# A nanobody against a Rieske domain-containing protein

The binder covers a surface of strands and adjoining loops, where leucines and tyrosines lie among charged side chains. This surface belongs to the target, a Rieske domain-containing protein from unclassified Nitrospinota, and the binder is a 122-residue nanobody. All structures here are predicted, and the binding outcomes are computed from their interfaces rather than measured.

Target sequence: MSFAVAIGGALYPIIKYLLPADSTKGTEGGETFFISADDVSVGSAKLVRYKNRPTIVVRLKENEVYALSAVCTHLGCIVKWHEDAKELLCPCHAARFDLYGNVLGGPAPKPLPAYKAAVEEDRILIREA

Starting binder: QVQLVESGGGSAQPGGSLRLSCAVSGSISSIVLLGWFRQAPGKQRELVARIWNSVEAINYADSVKGRFTISRDNGWNTVYLQSNSLKPEDSAVYYCNVVGRDDEGRWLTEYWGQGTQVTVSS

Backbone model:
């Protein structure tokens, strides 16, 4: 249980955090993309691929959801939802955004693209703004 | 329908204060977000402050944190921006912004005021 295990243990969370993993698959339904509402619990967020783009879906309330490009406009790191602060945070250089993608602080030069999102019974719908 | 009427803009000296108001009319039960944006000449419109009504959380742009305070009057459907310690770089047209549900209750819709000018002397 040597030095190599300790280094690997420290790198695994960092690599796992930075990689686009655990994306929820969605379904195209005509002109609207959707996922199961059970995929995103209230207060949480989930990465999905909308039109093959990393997209973060945040659910604040049972019927209140937001969908945005997850690709930070600074250098392309994937943002994370910080529920306590009600903000999206890029972990690479601490760019901060609201749930419509507006820049709150940090080095990002422009907003995250935001999509339209809605909850319809057992589905979360996403479409271009 | 939702209508937004801004007031309280004007001129100030550096270090001064202005209080912006936005009267929101229409169905208050459909309002999800209330906030203020600003746009200086040649710049993109930027968020100043926003209240997330459903979770009672507030976002501030870093450029105004500690100097500006957003609030609302629950009984009067009014959003305020108390703008203290004003600087010349705060000069901009300030817009009230509201996000609410349409009559169908499914999609969120943005509403914008006409804007009110804030000018801080250099």
């Amino acid at each position: 249980m040597s030095f190599a295990v300790a280094i690997g243990g420290a790198l695994y969370p960092i690599i796992k955090y930075l990689l686009p993993a655990d994306s929820t698959k969605g379904t195209e339904g005509g002109e609207t993309f959707f996922i199961s509402a059970d995929d995103v619990s209230v207060g949480s967020a989930k990465l999905v691929r909308y039109k093959n783009r990393p997209t973060i879906v945040v659910r604040l309330k049972e019927n209140e959801v937001y969908a945005l490009s997850a690709v930070c406009t600074h250098l392309g790191c994937i943002v994370k939802w910080h529920e306590d602060a009600k903000e999206l945070l890029c972990p690479c250089h601490a760019a901060r955004f609201d749930l419509y993608g507006n820049v709150l602080g940090g080095p990002a030069p422009k907003p995250l693209p935001a999509y339209k999102a809605a909850v319809e019974e057992d589905r979360i719908l996403i479409r271009e703004a | 329908q939702v209508q937004l009427v801004e007031s309280g803009g004007g001129s100030a000296q550096p270090g001064g204060s202005l209080r912006l108001s936005c009267a929101v009319s229409g169905s208050i039960s459909s309002i999800v977000l209330l906030g203020w944006f600003r746009q200086a000449p040649g710049k993109q419109r930027e968020l100043v402050a926003r209240i997330w009504n459903s979770v009672e959380a507030i976002n501030y742009a870093d450029s105004v944190k500690g100097r500006f305070t957003i609030s609302r009057d629950n009984g009067w459907n009014t959003v305020y921006l108390q703008s203290n310690s004003l600087k010349p770089e705060d000069s901009a047209v300030y817009y009230c912004n509201v996000v609410g549900r349409d009559d169908e209750g499914r999609w969120l819709t943005e509403y914008w005021g006409q804007g009110t000018q804030v000018t801080v002397s250099s």

Numbering is sequential along each chain and follows no antibody scheme. Target residues are always marked as such; all others are the binder's.

At the start, CDR2 sets Trp52 against target Tyr66, Asp98, Leu99 and Tyr100, while Arg50 forms a salt bridge with target Asp98. In CDR3, Trp107 lies across target Lys116, Ala117, Ala118, Leu125 and Arg127. The framework covers target Asn102 and Leu104.

## Mutant 1

The binder takes Val32 to Lys; predicted affinity increases relative to the starting design. In CDR1, valine rests against target Glu64, whereas lysine only grazes target Glu64 and Tyr66. Elsewhere, Glu110 gains contact with target Tyr100. A positive charge may suit the nearby glutamate, although no salt bridge appears. This mutant becomes the running best, and Lys32 carries forward.

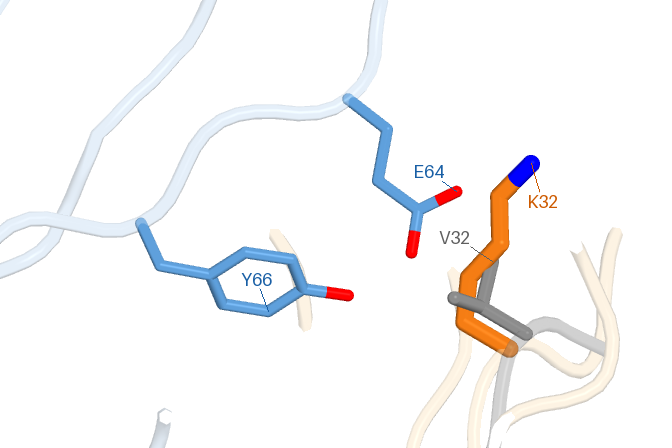
Val32 to Lys beside target Glu64 and Tyr66, with the old side chain gray, the new one orange and target residues blue. The close-ups each come from a single predicted structure, whose polar contacts are dashed; the discussion ignores those that don't recur across predictions.

## Mutant 2

The predicted effect of Val55 to Asp, Ala57 to Ile and Arg106 to Gly on binding is unfavorable. Position 55 trades packing against target Leu60 and Lys86 for a salt bridge to that lysine, which position 57 touches before and after. Gly106 gives up the salt bridge to target Glu120. Lys32 now pairs with target Glu64, but Ser54 loses its hold on target Lys61 and Glu64. The losses seem to outweigh the gains, though no single substitution can be blamed.

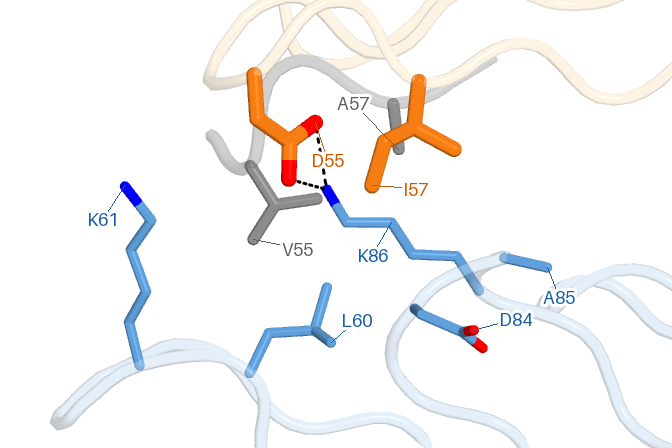
Val55 to Asp and Ala57 to Ile, with target Leu60, Lys61 and Lys86.

## Mutant 3

Bottom line on Ser54 to Asp, Arg106 to Gly and Leu108 to Pro: much poorer predicted binding. In the running best, Ser54 hydrogen-bonds to target Glu64, Arg106 pairs with target Glu120, and Leu108 leans on target Tyr66. The mutant cannot be placed reliably, so its contacts are unknown. Repulsion between Asp54 and target Glu64 is one possible cause.

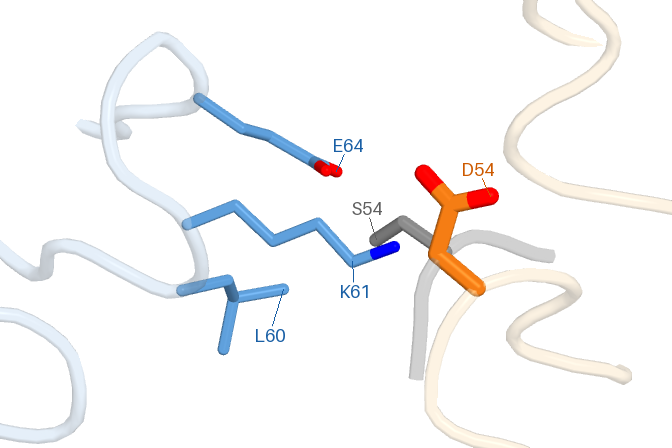
Ser54 to Asp, with target Leu60, Lys61 and Glu64.

## Mutant 4

Note on Arg101 to Leu: predicted binding goes down. This CDR3 arginine donates a hydrogen bond to the backbone of target Asn63. Leucine's side chain has no donor and finds no lasting contact, which probably accounts for the decline.

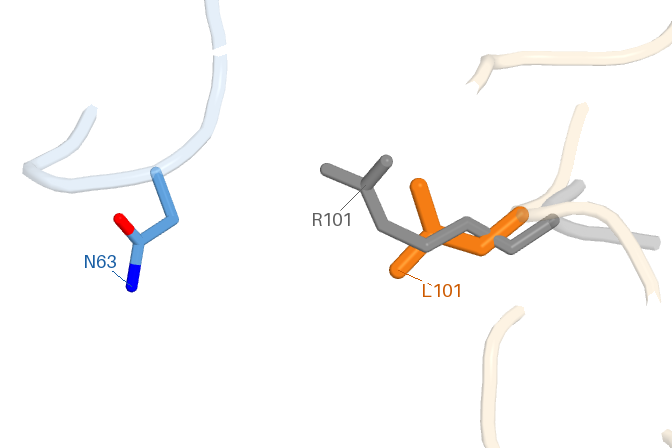
Arg101 to Leu, with target Asn63.

## Mutant 5

With Ala57 to Ile, the modelled binder appears to bind the target less tightly. Both side chains touch target Lys86 from CDR2, so the added bulk brings no new partner, while framework Leu47 loses contact with target Asp98. The branched residue may nudge the binder out of its fit.

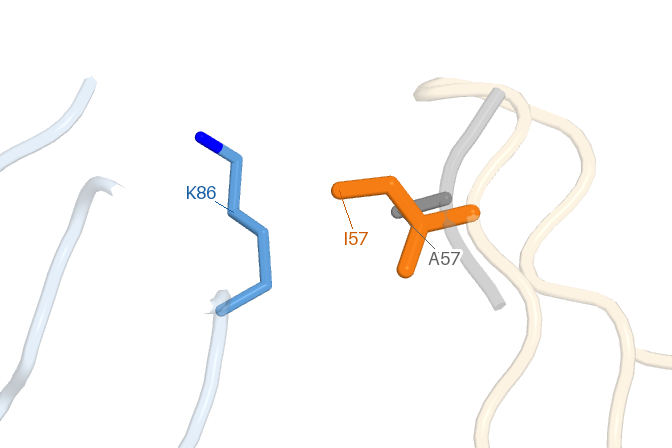
Ala57 to Ile, with target Lys86.

## Mutant 6

After Arg50 to Thr, the binder is predicted to hold the target far more loosely than the running best does. Threonine is short and neutral, unable to reproduce arginine's salt bridge to target Asp98, and no dependable binding arrangement emerges. That charge pair looks like an anchor.

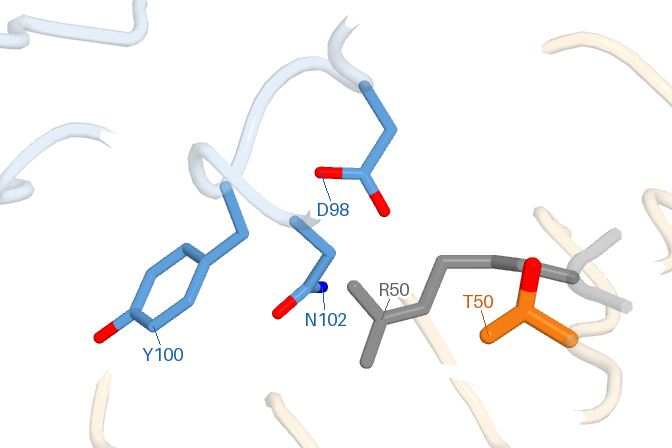
Arg50 to Thr, with target Asp98, Tyr100 and Asn102.

## Mutant 7

The binder takes Arg50 to Lys, Ser54 to Gly and Asn59 to Glu; predicted affinity falls sharply relative to the running best. The original residues meet target Asp98, Glu64 and Leu104 respectively, but the mutant's placement is uncertain. Lysine keeps the charge without arginine's broad hydrogen-bonding group, glycine removes a hydroxyl, and glutamate adds an acid near target Asp98. Any of these could contribute.

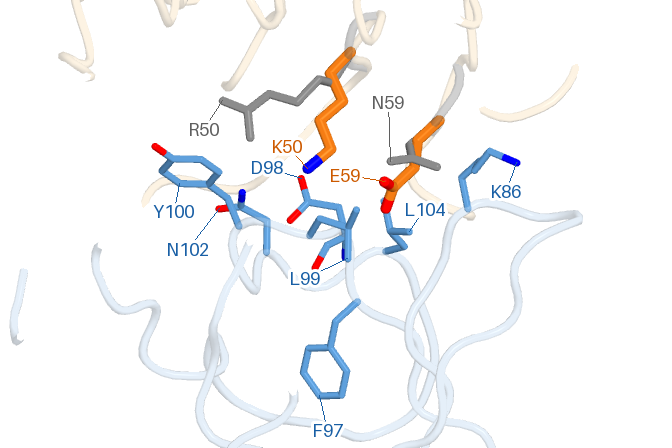
Asn59 to Glu and Arg50 to Lys, laid onto the earlier design's pose, with target Lys86, Asp98 and Leu104.

## Mutant 8

For Lys32 to Asn, Arg50 to Tyr and Asn59 to Asp, the computed effect on binding is strongly unfavorable. The substitutions replace a glancing CDR1 contact, the charged partner of target Asp98 and a residue resting on target Leu104. No trustworthy complex results. Given mutant 6, losing Arg50 may be enough to explain this.

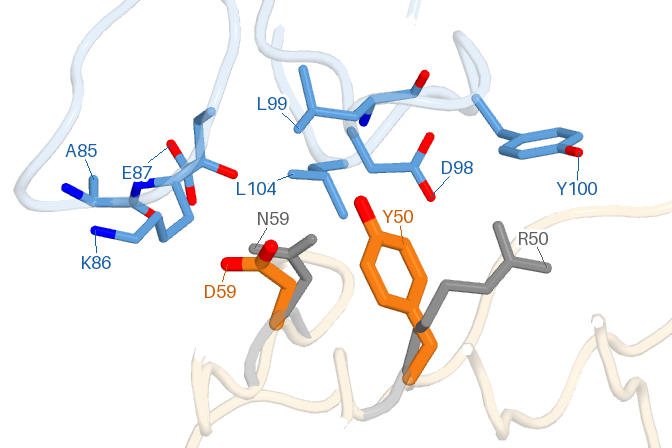
Arg50 to Tyr and Asn59 to Asp, laid onto the earlier design's pose, with target Lys86, Asp98 and Leu104.

## Mutant 9

Bottom line on Val55 to Asp: much poorer predicted binding. Aspartate forms a salt bridge with target Lys86 but abandons valine's nonpolar contact with target Leu60. As in mutant 2, Ser54 releases target Lys61 and Glu64, and Trp52 exchanges target Asp98 for target Lys86. The charge pair, even with a new hydrogen bond from Asn59 to the backbone of target Ala85, apparently cannot repay this disturbance of CDR2.

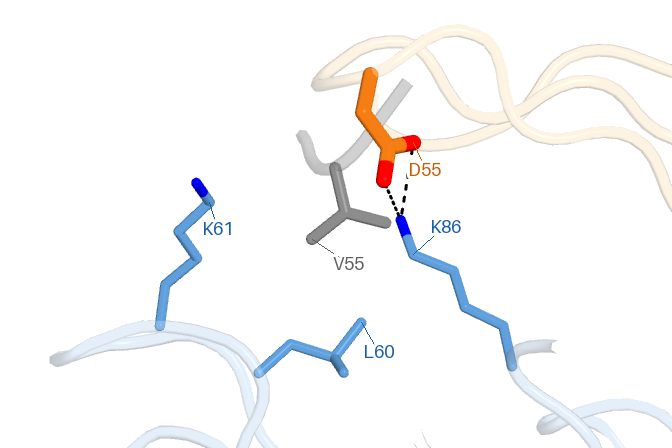
Val55 to Asp, with target Leu60, Lys61 and Lys86.

## Mutant 10

Note on Asn53 to Thr, Ile58 to Thr and Glu110 to Asp: computed binding goes down. Positions 53 and 58 make no consistent target contact in either form. Asp110 stays against target Tyr100 and adds a hydrogen bond to it, yet Trp52 loses target Asp98. An indirect change in CDR2 shape is possible, but the contacts do not identify the cause.

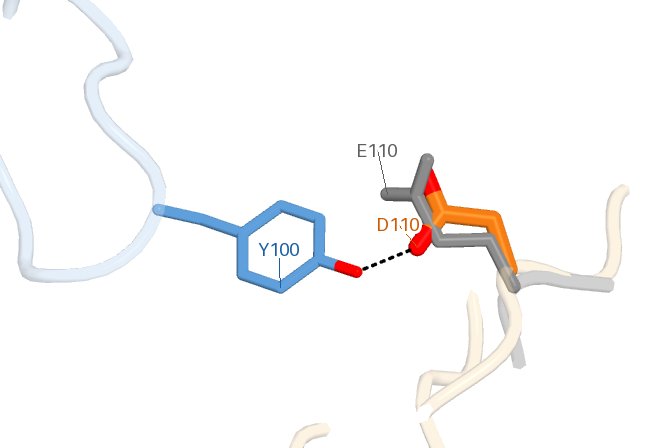
Glu110 to Asp, with target Tyr100.

## Mutant 11

With Arg106 to Gly, the modelled binder appears to bind far less tightly. The side chain that pairs with target Glu120 is gone, and the binder has no well-defined position. In this version of CDR3, the lost charge, glycine's extra flexibility or both may be responsible. Mutant 2 contains the same substitution and suffers less, so the effects do not simply add.

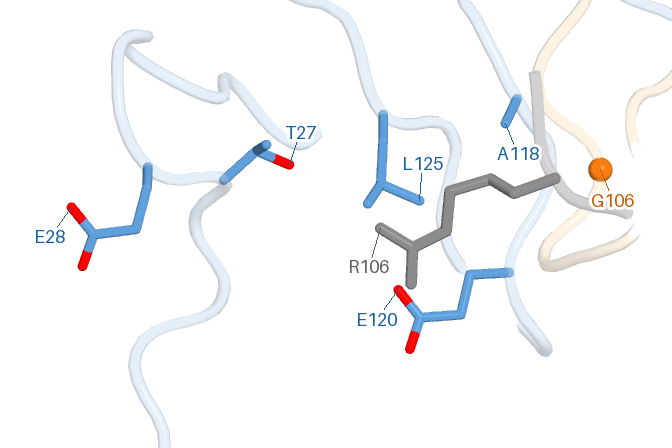
Arg106 to Gly, with target Ala118, Glu120 and Leu125.

## Mutant 12

After Val55 to Glu, Arg106 to Lys and Glu110 to Thr, the binder is expected to hold on far more loosely than the running best does. The old residues contact target Leu60, Glu120 and Tyr100 respectively; the new ones cannot be located with confidence. An acid at position 55 is a suspect after mutant 9, but is not isolated here.

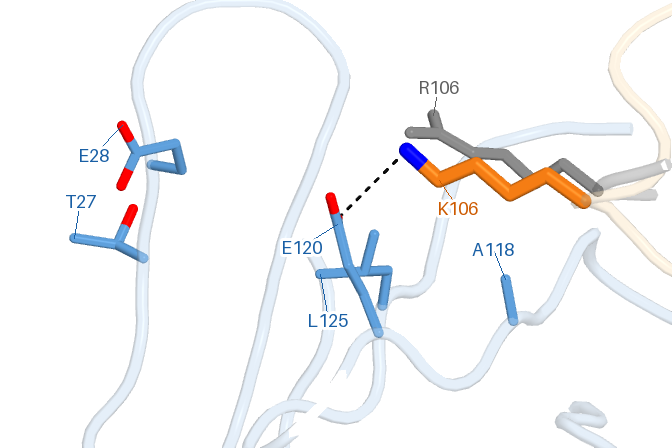
Arg106 to Lys, with target Ala118, Glu120 and Leu125.

## Mutant 13

The binder takes Asn59 to Thr; predicted affinity drops steeply relative to the running best. Asparagine lies against target Leu104, while threonine keeps no partner. Leu47 moves from target Asp98 and Asn102 to target Leu104, Trp52 leaves target Tyr66, and Gln44 gains a hydrogen bond to the backbone of target Pro109. The shorter, branched side chain seems to change how the whole binder sits.

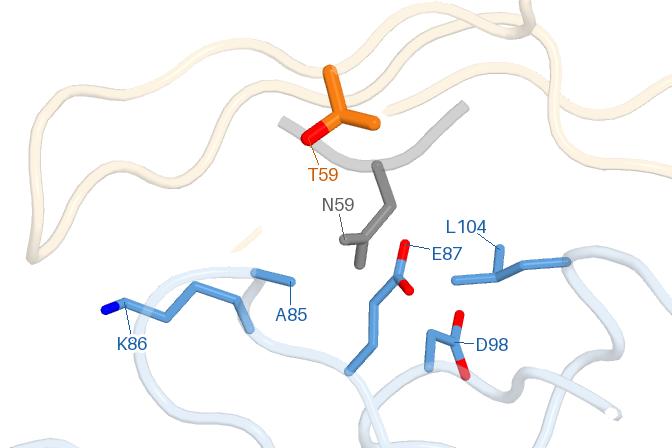
Asn59 to Thr, with target Lys86, Asp98 and Leu104.

## Mutant 14

The predicted effect of Trp52 to Asp, Asn59 to Tyr and Trp107 to Tyr on binding is strongly unfavorable. An acid replaces the ring lying on target Tyr66, Asp98 and Leu99, a bulkier residue replaces the neighbor of target Leu104, and a smaller ring replaces the one spanning target Lys116 and Leu125. The resulting complex is too uncertain to read. Lost packing and repulsion from target Asp98 are both plausible.

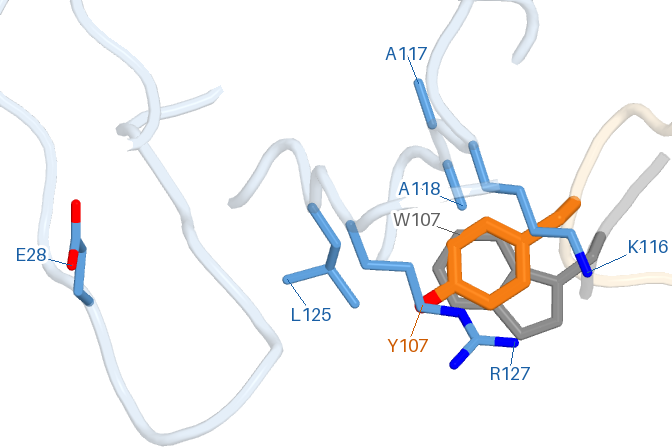
Trp107 to Tyr, with target Lys116, Ala118, Leu125 and Arg127.

## Mutant 15

Bottom line on Leu33 to Ile, Ser54 to His and Arg106 to Ser: much poorer computed binding. Leu33 only brushes target Tyr66 and Tyr100, whereas Ser54 bonds to target Glu64 and Arg106 to target Glu120. The mutant has no reliable placement. Histidine may crowd the small serine's site, and Ser106 cannot keep the salt bridge, but their shares are unknown.

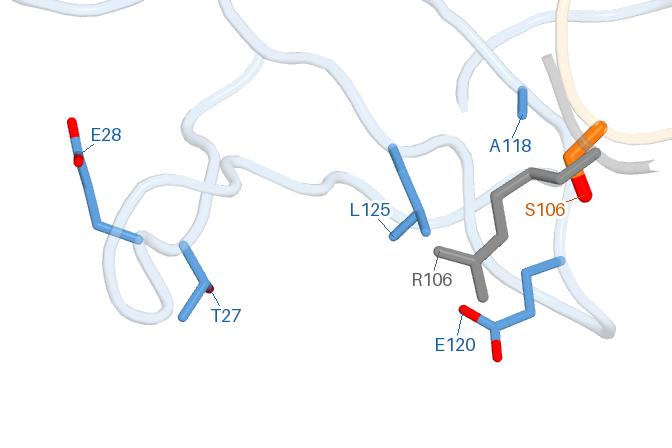
Arg106 to Ser, with target Ala118, Glu120 and Leu125.

## Mutant 16

Note on Arg50 to Ile: predicted binding goes down sharply. Isoleucine offers target Asp98 neither a charge nor a side-chain hydrogen bond, and no convincing complex emerges. Polar and nonpolar replacements have now each fared badly alone, which supports the importance of the salt bridge.

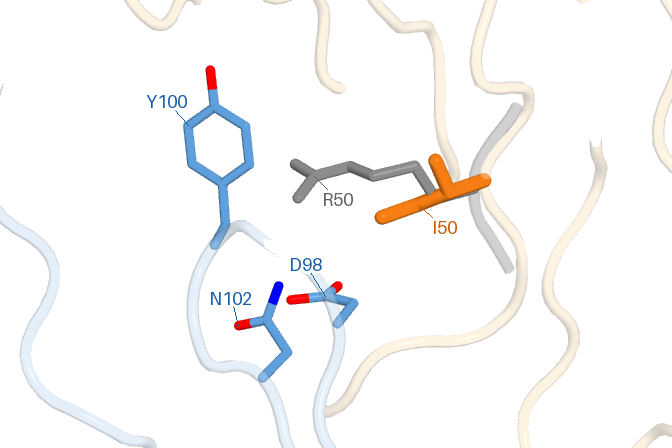
Arg50 to Ile, with target Asp98, Tyr100 and Asn102.

## Mutant 17

With Ser30 to Asn, Arg106 to Gly and Leu108 to Pro, the modelled binder appears to bind far more tightly. Position 30 has no regular target contact before or after. Gly106 gives up target Glu120 and skims target Ala117 and Ala118, while position 108 moves from target Tyr66 to target Lys116. Arg101 exchanges its hydrogen bond to the backbone of target Asn63 for bonds to the backbones of target Val65 and Ala117. Glu104 meets target Asn63, and Val99 and Glu110 leave target Tyr100.

Glycine permits unusual backbone angles and proline restricts them, so together they may settle CDR3 into a better-fitting shape. However, mutant 3 has the same pair, with Asp54 and without Asn30. Either Asp54 cancels the benefit, Asn30 contributes, or both. All three substitutions carry forward into the new running best.

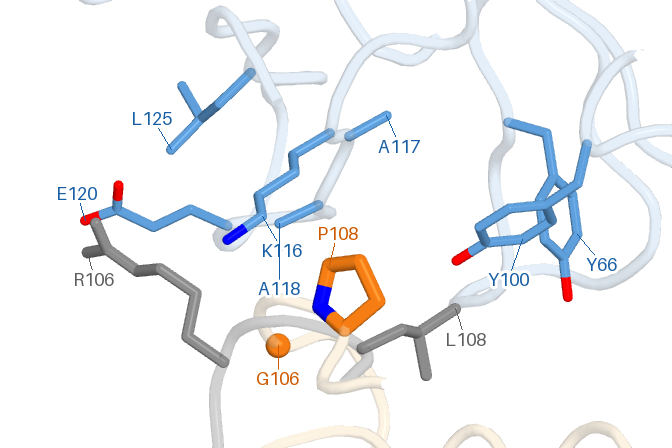
Leu108 to Pro and Arg106 to Gly, with target Tyr66, Lys116, Ala117, Ala118 and Glu120.

## Mutant 18

After Ser54 to Ala, Gly105 to Ser and Gly106 to Ala, the binder is predicted to hold on far more loosely than the running best does. Ala54 still touches target Lys61 and bonds to it through the backbone, but lacks the hydroxyl for target Glu64. Ser105 loses glycine's backbone hydrogen bond with target Val119, and Ala106 only grazes target Ala118 and Glu120. Trp52 gains target Tyr100, but Arg101 and Glu104 lose their new contacts. The CDR3 shape may need one or both glycines, though the change at position 54 could also matter.

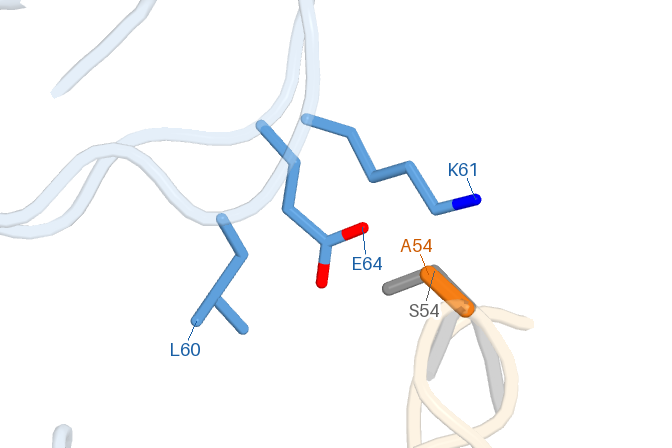
Ser54 to Ala, with target Leu60, Lys61 and Glu64.

## The best design

Mutant 17 is the overall best, with far better predicted binding than the start. It carries Ser30 to Asn, Val32 to Lys, Arg106 to Gly and Leu108 to Pro.

Final binder: QVQLVESGGGSAQPGGSLRLSCAVSGSISNIKLLGWFRQAPGKQRELVARIWNSVEAINYADSVKGRFTISRDNGWNTVYLQSNSLKPEDSAVYYCNVVGRDDEGGWPTEYWGQGTQVTVSS

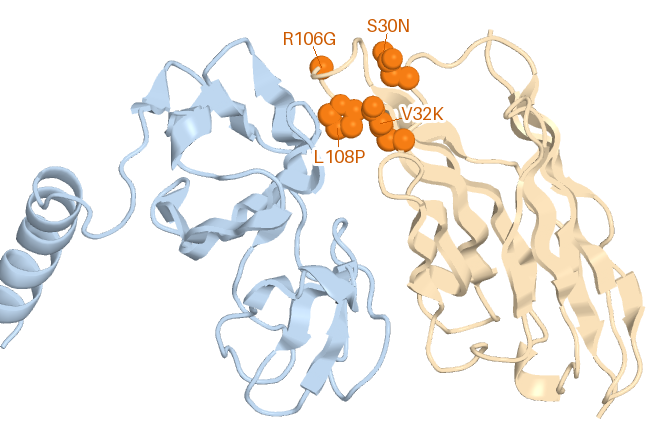
The whole final complex, with the target pale blue, the binder pale orange and side chains that differ from the start as orange spheres.

## What this target wants from a binder

The predictions favor keeping CDR2 intact: arginine at 50 for target Asp98, nonpolar valine at 55 against target Leu60 and Lys86, small alanine at 57, and asparagine at 59 beside target Leu104. Single substitutions support each of these, as they do lysine over valine at 32, near target Glu64. The small hydroxyl of Ser54 and the broad rings of Trp52 and Trp107 also appear to carry the interface, though they are changed only in combinations. Framework Phe37, Leu47 and Asp62 add contacts that remain untested.

In CDR3, the predictions favor a loop that engages the target's backbone, with Arg101 bonding to target Val65 and Ala117, and Gly105 to target Val119. This arrangement is seen with Gly106, Pro108 and Asn30 together, whereas Gly106 alone is strongly disfavored.

The predictions argue against neutral residues at 50, acids at 55, extra bulk at 57, leucine at 101, and new salt bridges that come at the cost of existing CDR2 packing.